The target is acylphosphatase from Anaerococcus: MKRYHIIFKGRVQGVGFRFQVKILADRIGLTGSVRNLYDQSVEVYIQGNDNQLMRFFKGLENINFAIIESKNIFEVPLDEAETSFEIVY

The starting binder is a nanobody, numbered sequentially along its chain: QLQLVESGGGLVQAGGSLRLSCTASGSIGNSGWFRQGPGKEREFVASIKRADGETYYVDSVKGRFTISRDNAKNTLYLQMNSLKSEDTAVYYCAARYLLDPSLELHWGKGTRVTVSS

All structures and binding effects described here are computed predictions, not measurements.

## Candidate 1: Ser31 and Glu104

With serine 31 mutated to methionine and glutamate 104 to lysine, the nanobody ranks far worse than the starting sequence, which remains the working design. Ser31, in the CDR1 loop, lightly touches target Phe65, and Glu104, in CDR3, just reaches target Arg11. The mutant cannot be placed reliably on the target, so there are no new contacts to interpret.

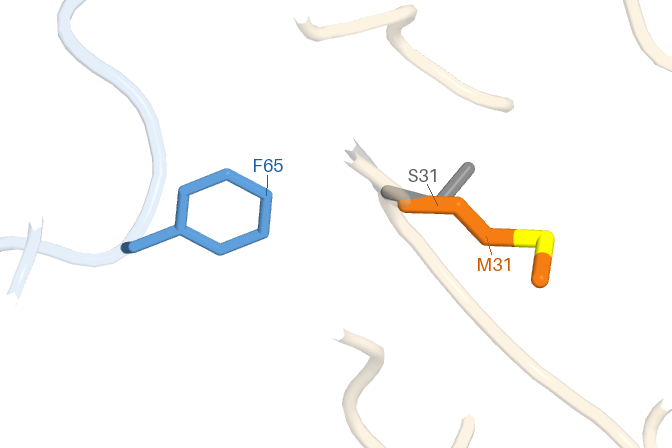
Serine 31 to methionine near target Phe65, with the old side chain gray, the new one orange and the target's residue blue. Dashes in these pictures mark polar contacts in a single prediction; the text goes by what most predictions agree on, which may be fewer bonds.

## Candidate 2: Ser31 and Glu104

Mutating serine 31 to valine and glutamate 104 to aspartate gives a candidate that underperforms badly in silico. Again, no dependable model of the complex emerges. Aspartate preserves the negative charge, so suspicion falls on the branched valine, although this pair cannot separate the two effects.

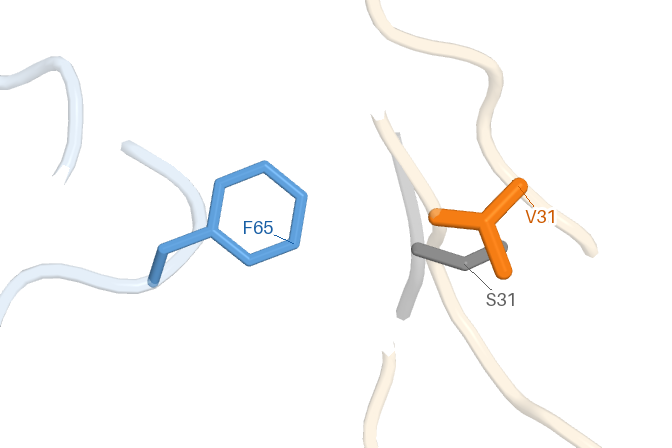
Serine 31 to valine, beside target Phe65.

## Candidate 3: Tyr97 and Leu103

Tyrosine 97 to glycine and leucine 103 to lysine, both in CDR3, together outperform the working design in silico and are kept. Position 97 has no stable target contact before or after. The backbone of Leu103 hydrogen-bonds to target Arg11, whereas Lys103 instead rests against target Ile67, plausibly through the hydrocarbon part of its long side chain. Glycine might also let the loop settle differently, but neither mutation can be credited alone.

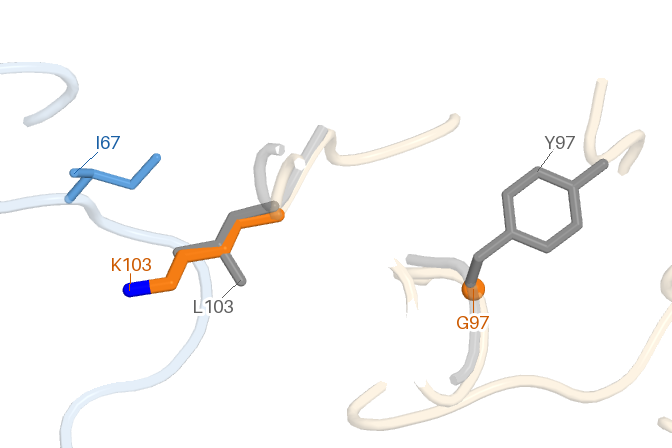
Leucine 103 to lysine and tyrosine 97 to glycine, with target Ile67.

## Candidate 4: Ser47 and Arg96

Serine 47 to methionine, paired with arginine 96 to serine, ranks worse and is dropped. Ser47, at the start of CDR2, hydrogen-bonds to target Asn64 and lies against Phe65. Methionine contacts both but loses the bond, while Ser96 gives up the arginine's faint contact with Phe65.

Elsewhere, binder Arg42 gains a hydrogen bond to the backbone of target Gly14, and the Lys103 backbone gains one to target Arg11. Binder Asp59 also escapes the like charge of target Asp26. However, binder Phe44 loses its packing against target Gln20 and Ile23, and the losses appear to outweigh the gains.

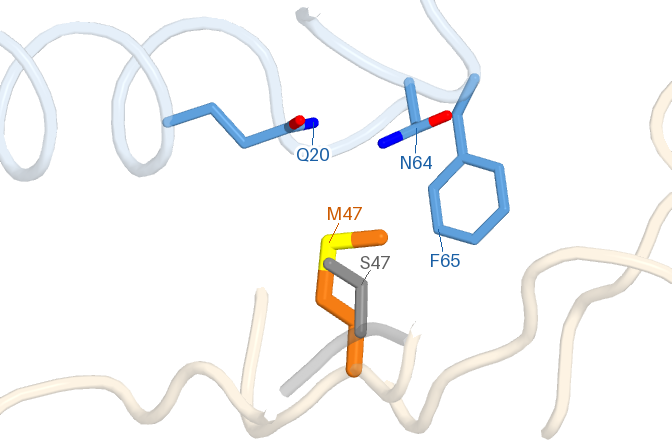
Serine 47 to methionine, among target Gln20, Asn64 and Phe65.

## Candidate 5: Ser31 and Ser47

The combination of serine 31 to lysine and serine 47 to asparagine underperforms the working design in silico. Lys31 only brushes target Phe65, as serine does. Asn47 sits against target Asn64 and Phe65 but, despite being polar, lacks the hydrogen bond to Asn64. Both replacements at 47 lose this bond, suggesting that serine's short hydroxyl has the geometry for it, though neither is tested alone.

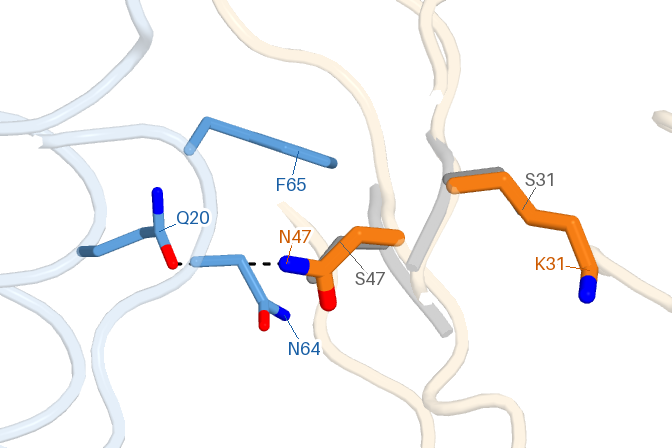
Serine 47 to asparagine and serine 31 to lysine, with target Gln20, Asn64 and Phe65.

## Candidate 6: Arg96

A single CDR3 mutation, arginine 96 to glutamine, ranks better and joins the working design. Arg96 grazes target Phe65, while Gln96 grazes both Phe65 and Arg11. The backbone hydrogen bond from binder position 103 to Arg11 also returns. Serine at 96 accompanies the same recovery in candidate 4, so removing a positive charge may help the loop approach the target's arginine.

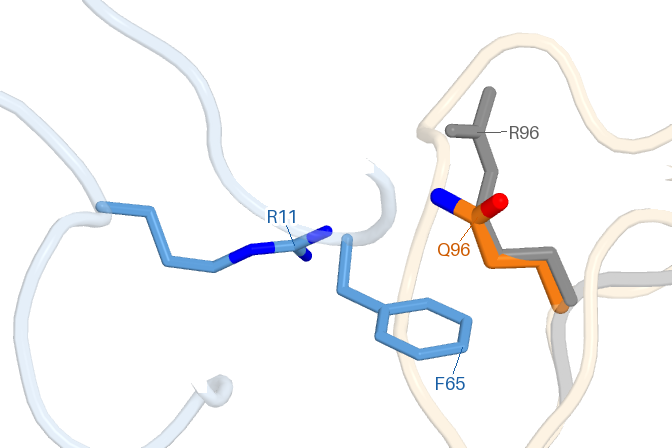
Arginine 96 to glutamine, near target Arg11 and Phe65.

## Candidate 7: Ser31 and Glu104

Changing serine 31 to asparagine and glutamate 104 to arginine yields a worse ranking, so neither is kept. Their light contacts, with target Phe65 and Arg11 respectively, persist and do not explain the result. Extra bulk at 31 or a positive charge near Arg11 could be responsible.

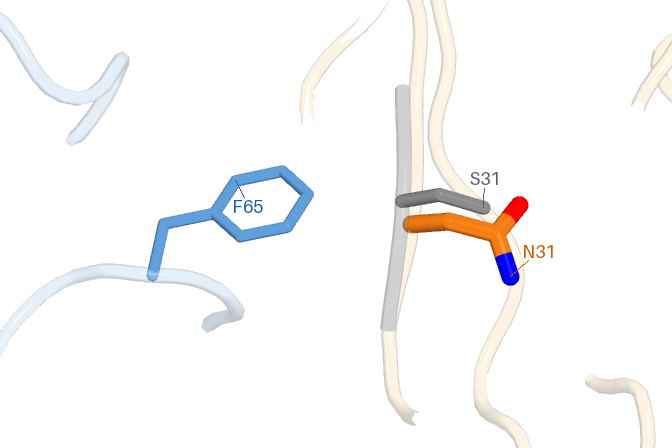
Serine 31 to asparagine, next to target Phe65.

## Candidate 8: Gly32

Glycine 32 to arginine, at the end of CDR1, ranks far worse and is discarded. Gly32 makes marginal contact with target Phe65, and the arginine mutant has no reliable predicted placement. Because glycine has no side chain, a likely reading is that this spot has too little room for a large, charged one.

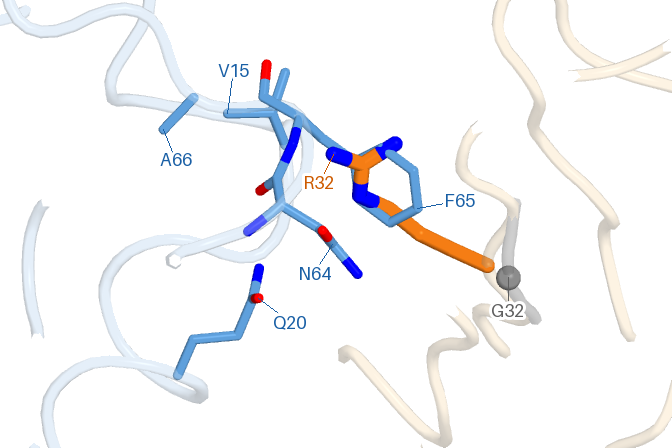
Glycine 32 to arginine, overlaid on the working design's pose, with target Val15, Gln20, Asn64, Phe65 and Ala66.

## Candidate 9: Lys49 and Tyr56

Carrying lysine 49 to arginine and tyrosine 56 to valine, in and beside CDR2, this candidate outperforms the working design in silico and replaces it. Lys49 hydrogen-bonds to the backbone of target Asn62 and leans on Asn64, whereas Arg49 only skims both. Tyr56 lies against target Arg27, but Val56 meets Ile23, a natural hydrophobic partner. Binder Glu41 also gains a hydrogen bond to target Tyr89. These gains may offset the looser contact at 49, but each mutation's share is unknown.

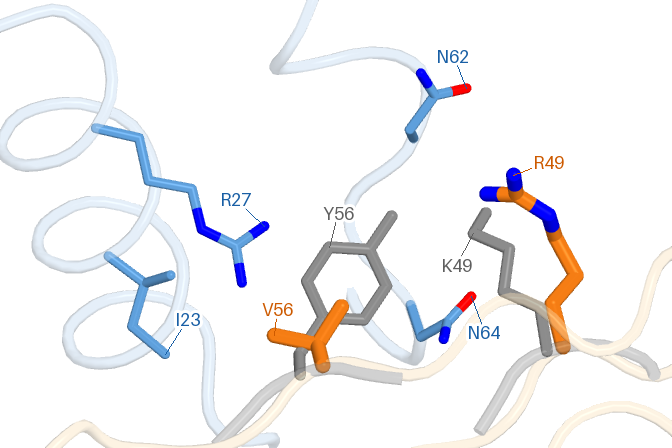
Lysine 49 to arginine and tyrosine 56 to valine, with target Ile23, Arg27, Asn62 and Asn64.

## Candidate 10: Leu99

Leucine 99 to tyrosine leaves the ranking essentially unchanged, and leucine stays. Neither side chain at this CDR3 position makes lasting contact with the target, which probably explains why an aromatic ring adds nothing.

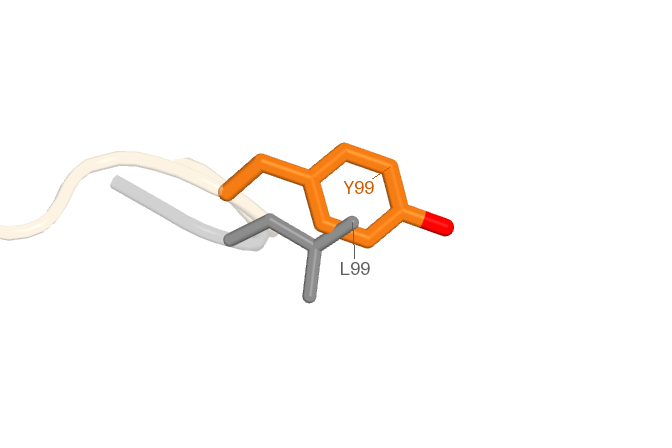
Leucine 99 to tyrosine, with no target residue close enough to draw.

## Candidate 11: Ser31 and Arg49

Together, serine 31 to isoleucine and arginine 49 to threonine underperform the working design by a wide margin in silico. Ile31 still only brushes target Phe65. The shorter Thr49 keeps a slight contact with target Asn64 but no longer reaches Asn62. Such small contact changes hardly explain so large a drop, though poor tolerance of bulk at 31 would fit the earlier candidates.

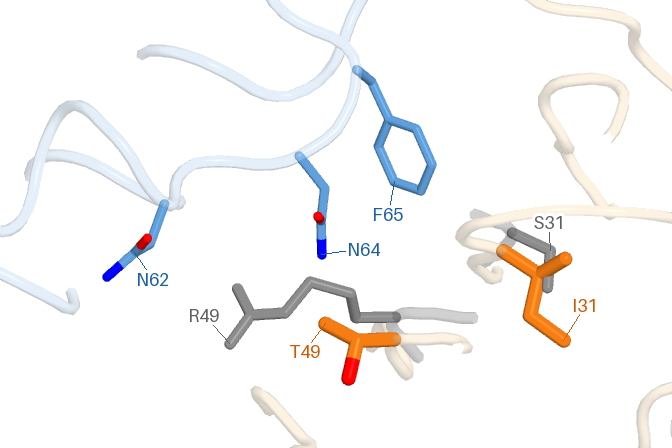
Arginine 49 to threonine and serine 31 to isoleucine, with target Asn62, Asn64 and Phe65.

## Candidate 12: Glu104

Glutamate 104 to glutamine ranks about level with the working design and is not adopted. Both residues just reach target Arg11. Glutamine keeps roughly the same shape without the charge, so attraction between Glu104 and Arg11 seems to contribute little.

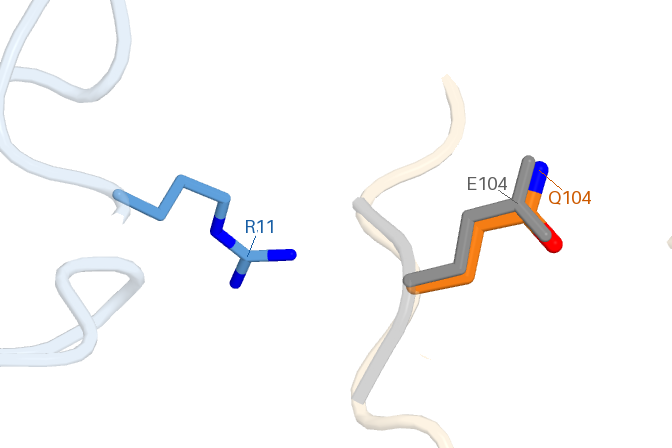
Glutamate 104 to glutamine, beside target Arg11.

## Candidate 13: Glu54

Mutating glutamate 54 to serine in CDR2 makes no appreciable difference to the ranking, so glutamate remains. Neither residue steadily contacts the target. Binder Arg49 does now lie against target Asn62 and hydrogen-bond to its backbone and to Asn64. Additional modelled bonds therefore do not guarantee a better rank.

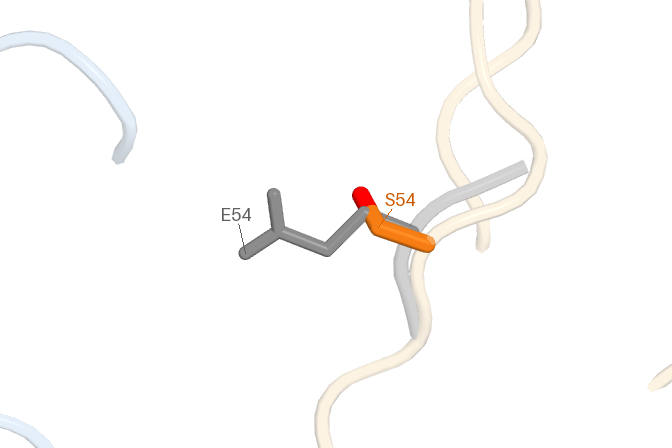
Glutamate 54 to serine, with no target residue near enough to show.

## Candidate 14: Asn30

Asparagine 30 to glutamine, in CDR1, underperforms in silico and is set aside. Asn30 rests against target Asn64 and hydrogen-bonds to it. Gln30 keeps both interactions and adds packing against target Phe65 and a hydrogen bond to its backbone. The contacts do not account for the decline; the longer, more flexible side chain may cost more to hold in place.

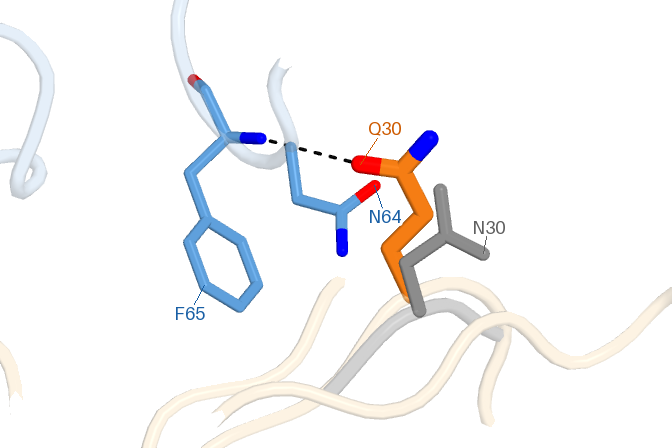
Asparagine 30 to glutamine, with target Asn64 and Phe65.

## Candidate 15: Asn30 and Ser31

Pairing asparagine 30 to phenylalanine with serine 31 to lysine ranks far worse than the working design. Phe30 lies against target Asn64 and Phe65, but its ring cannot replace the hydrogen bond to Asn64. Lys31 retains only a glancing contact with Phe65, and binder Glu41 loses its bond to target Tyr89. Lost polar contacts and added bulk may both contribute.

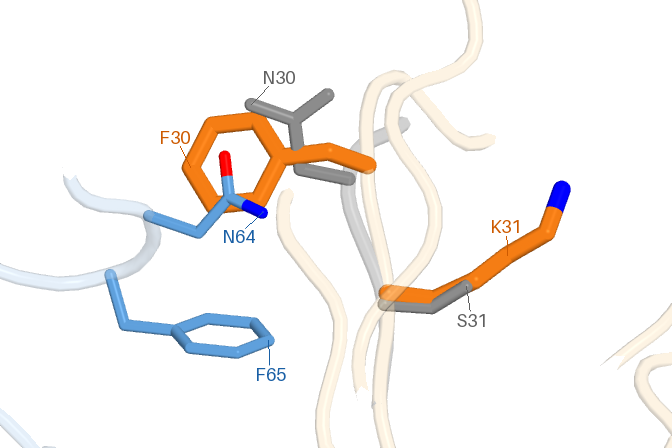
Asparagine 30 to phenylalanine and serine 31 to lysine, near target Asn64 and Phe65.

## Candidate 16: Ser31

On its own, serine 31 to threonine ranks worse, and serine is retained. Both residues lightly touch target Phe65, and binder Gln96 now packs against that ring, so no lost contact explains the result. Threonine keeps the hydroxyl and adds just a methyl group, which suggests that even a little extra bulk is unwelcome here.

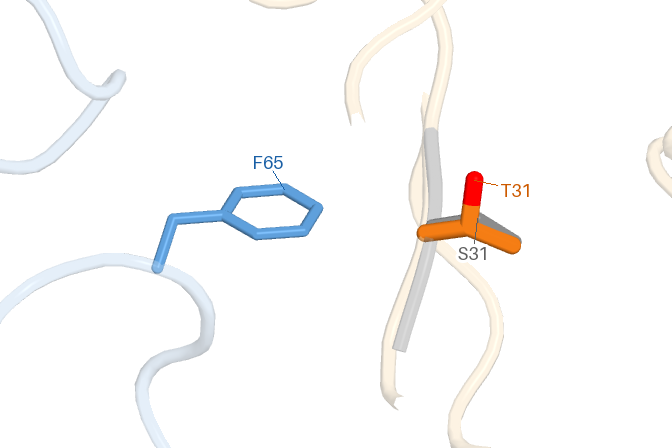
Serine 31 to threonine, alongside target Phe65.

## The resulting design

The best design overall is candidate 9, which ranks far better than the start and has a confidently predicted interface. It carries lysine 49 to arginine, tyrosine 56 to valine, arginine 96 to glutamine, tyrosine 97 to glycine and leucine 103 to lysine.

Its sequence is: QLQLVESGGGLVQAGGSLRLSCTASGSIGNSGWFRQGPGKEREFVASIRRADGETVYVDSVKGRFTISRDNAKNTLYLQMNSLKSEDTAVYYCAAQGLLDPSKELHWGKGTRVTVSS

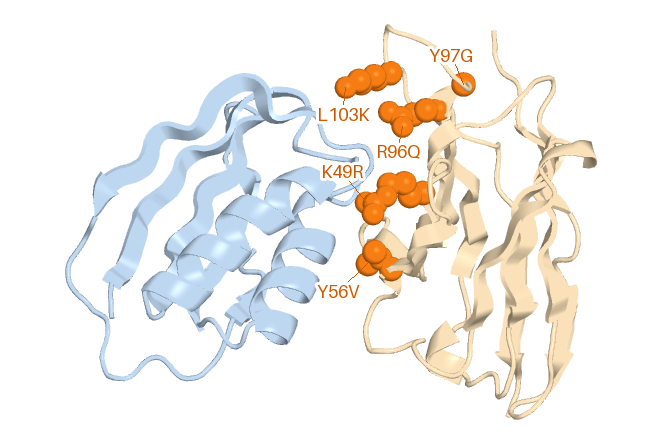
The whole final complex, with the target pale blue, the binder pale orange and side chains that differ from the start as orange spheres.

## What this target wants

The predictions favor a hydrophobic center with polar contacts around it. Binder Phe34 and Leu105 cover target Val15 and Phe65, while binder Phe44 meets target Phe19, Gln20 and Ile23. Binder Glu43 also rests on Phe19, and binder Glu41 forms a salt bridge with target Arg18 and a hydrogen bond with Tyr89. These binder positions are never mutated, so their importance is inferred from contacts alone.

Around target Asn64 and Phe65, the predictions favor compact binder residues: Asn30 and Ser47 for hydrogen bonding, with Ser31 and Gly32 alongside. They also favor neutral glutamine over arginine at 96. Val56 against target Ile23 and Lys103 against target Ile67 are supported only in their pairings with Arg49 and Gly97, respectively. The single mutations tried at 54, 99 and 104 make little difference.

The changes to avoid, by these predictions, are larger side chains at binder positions 30 to 32, replacements at 30 or 47 that sacrifice a hydrogen bond to target Asn64, and a positive charge at 96 near target Arg11.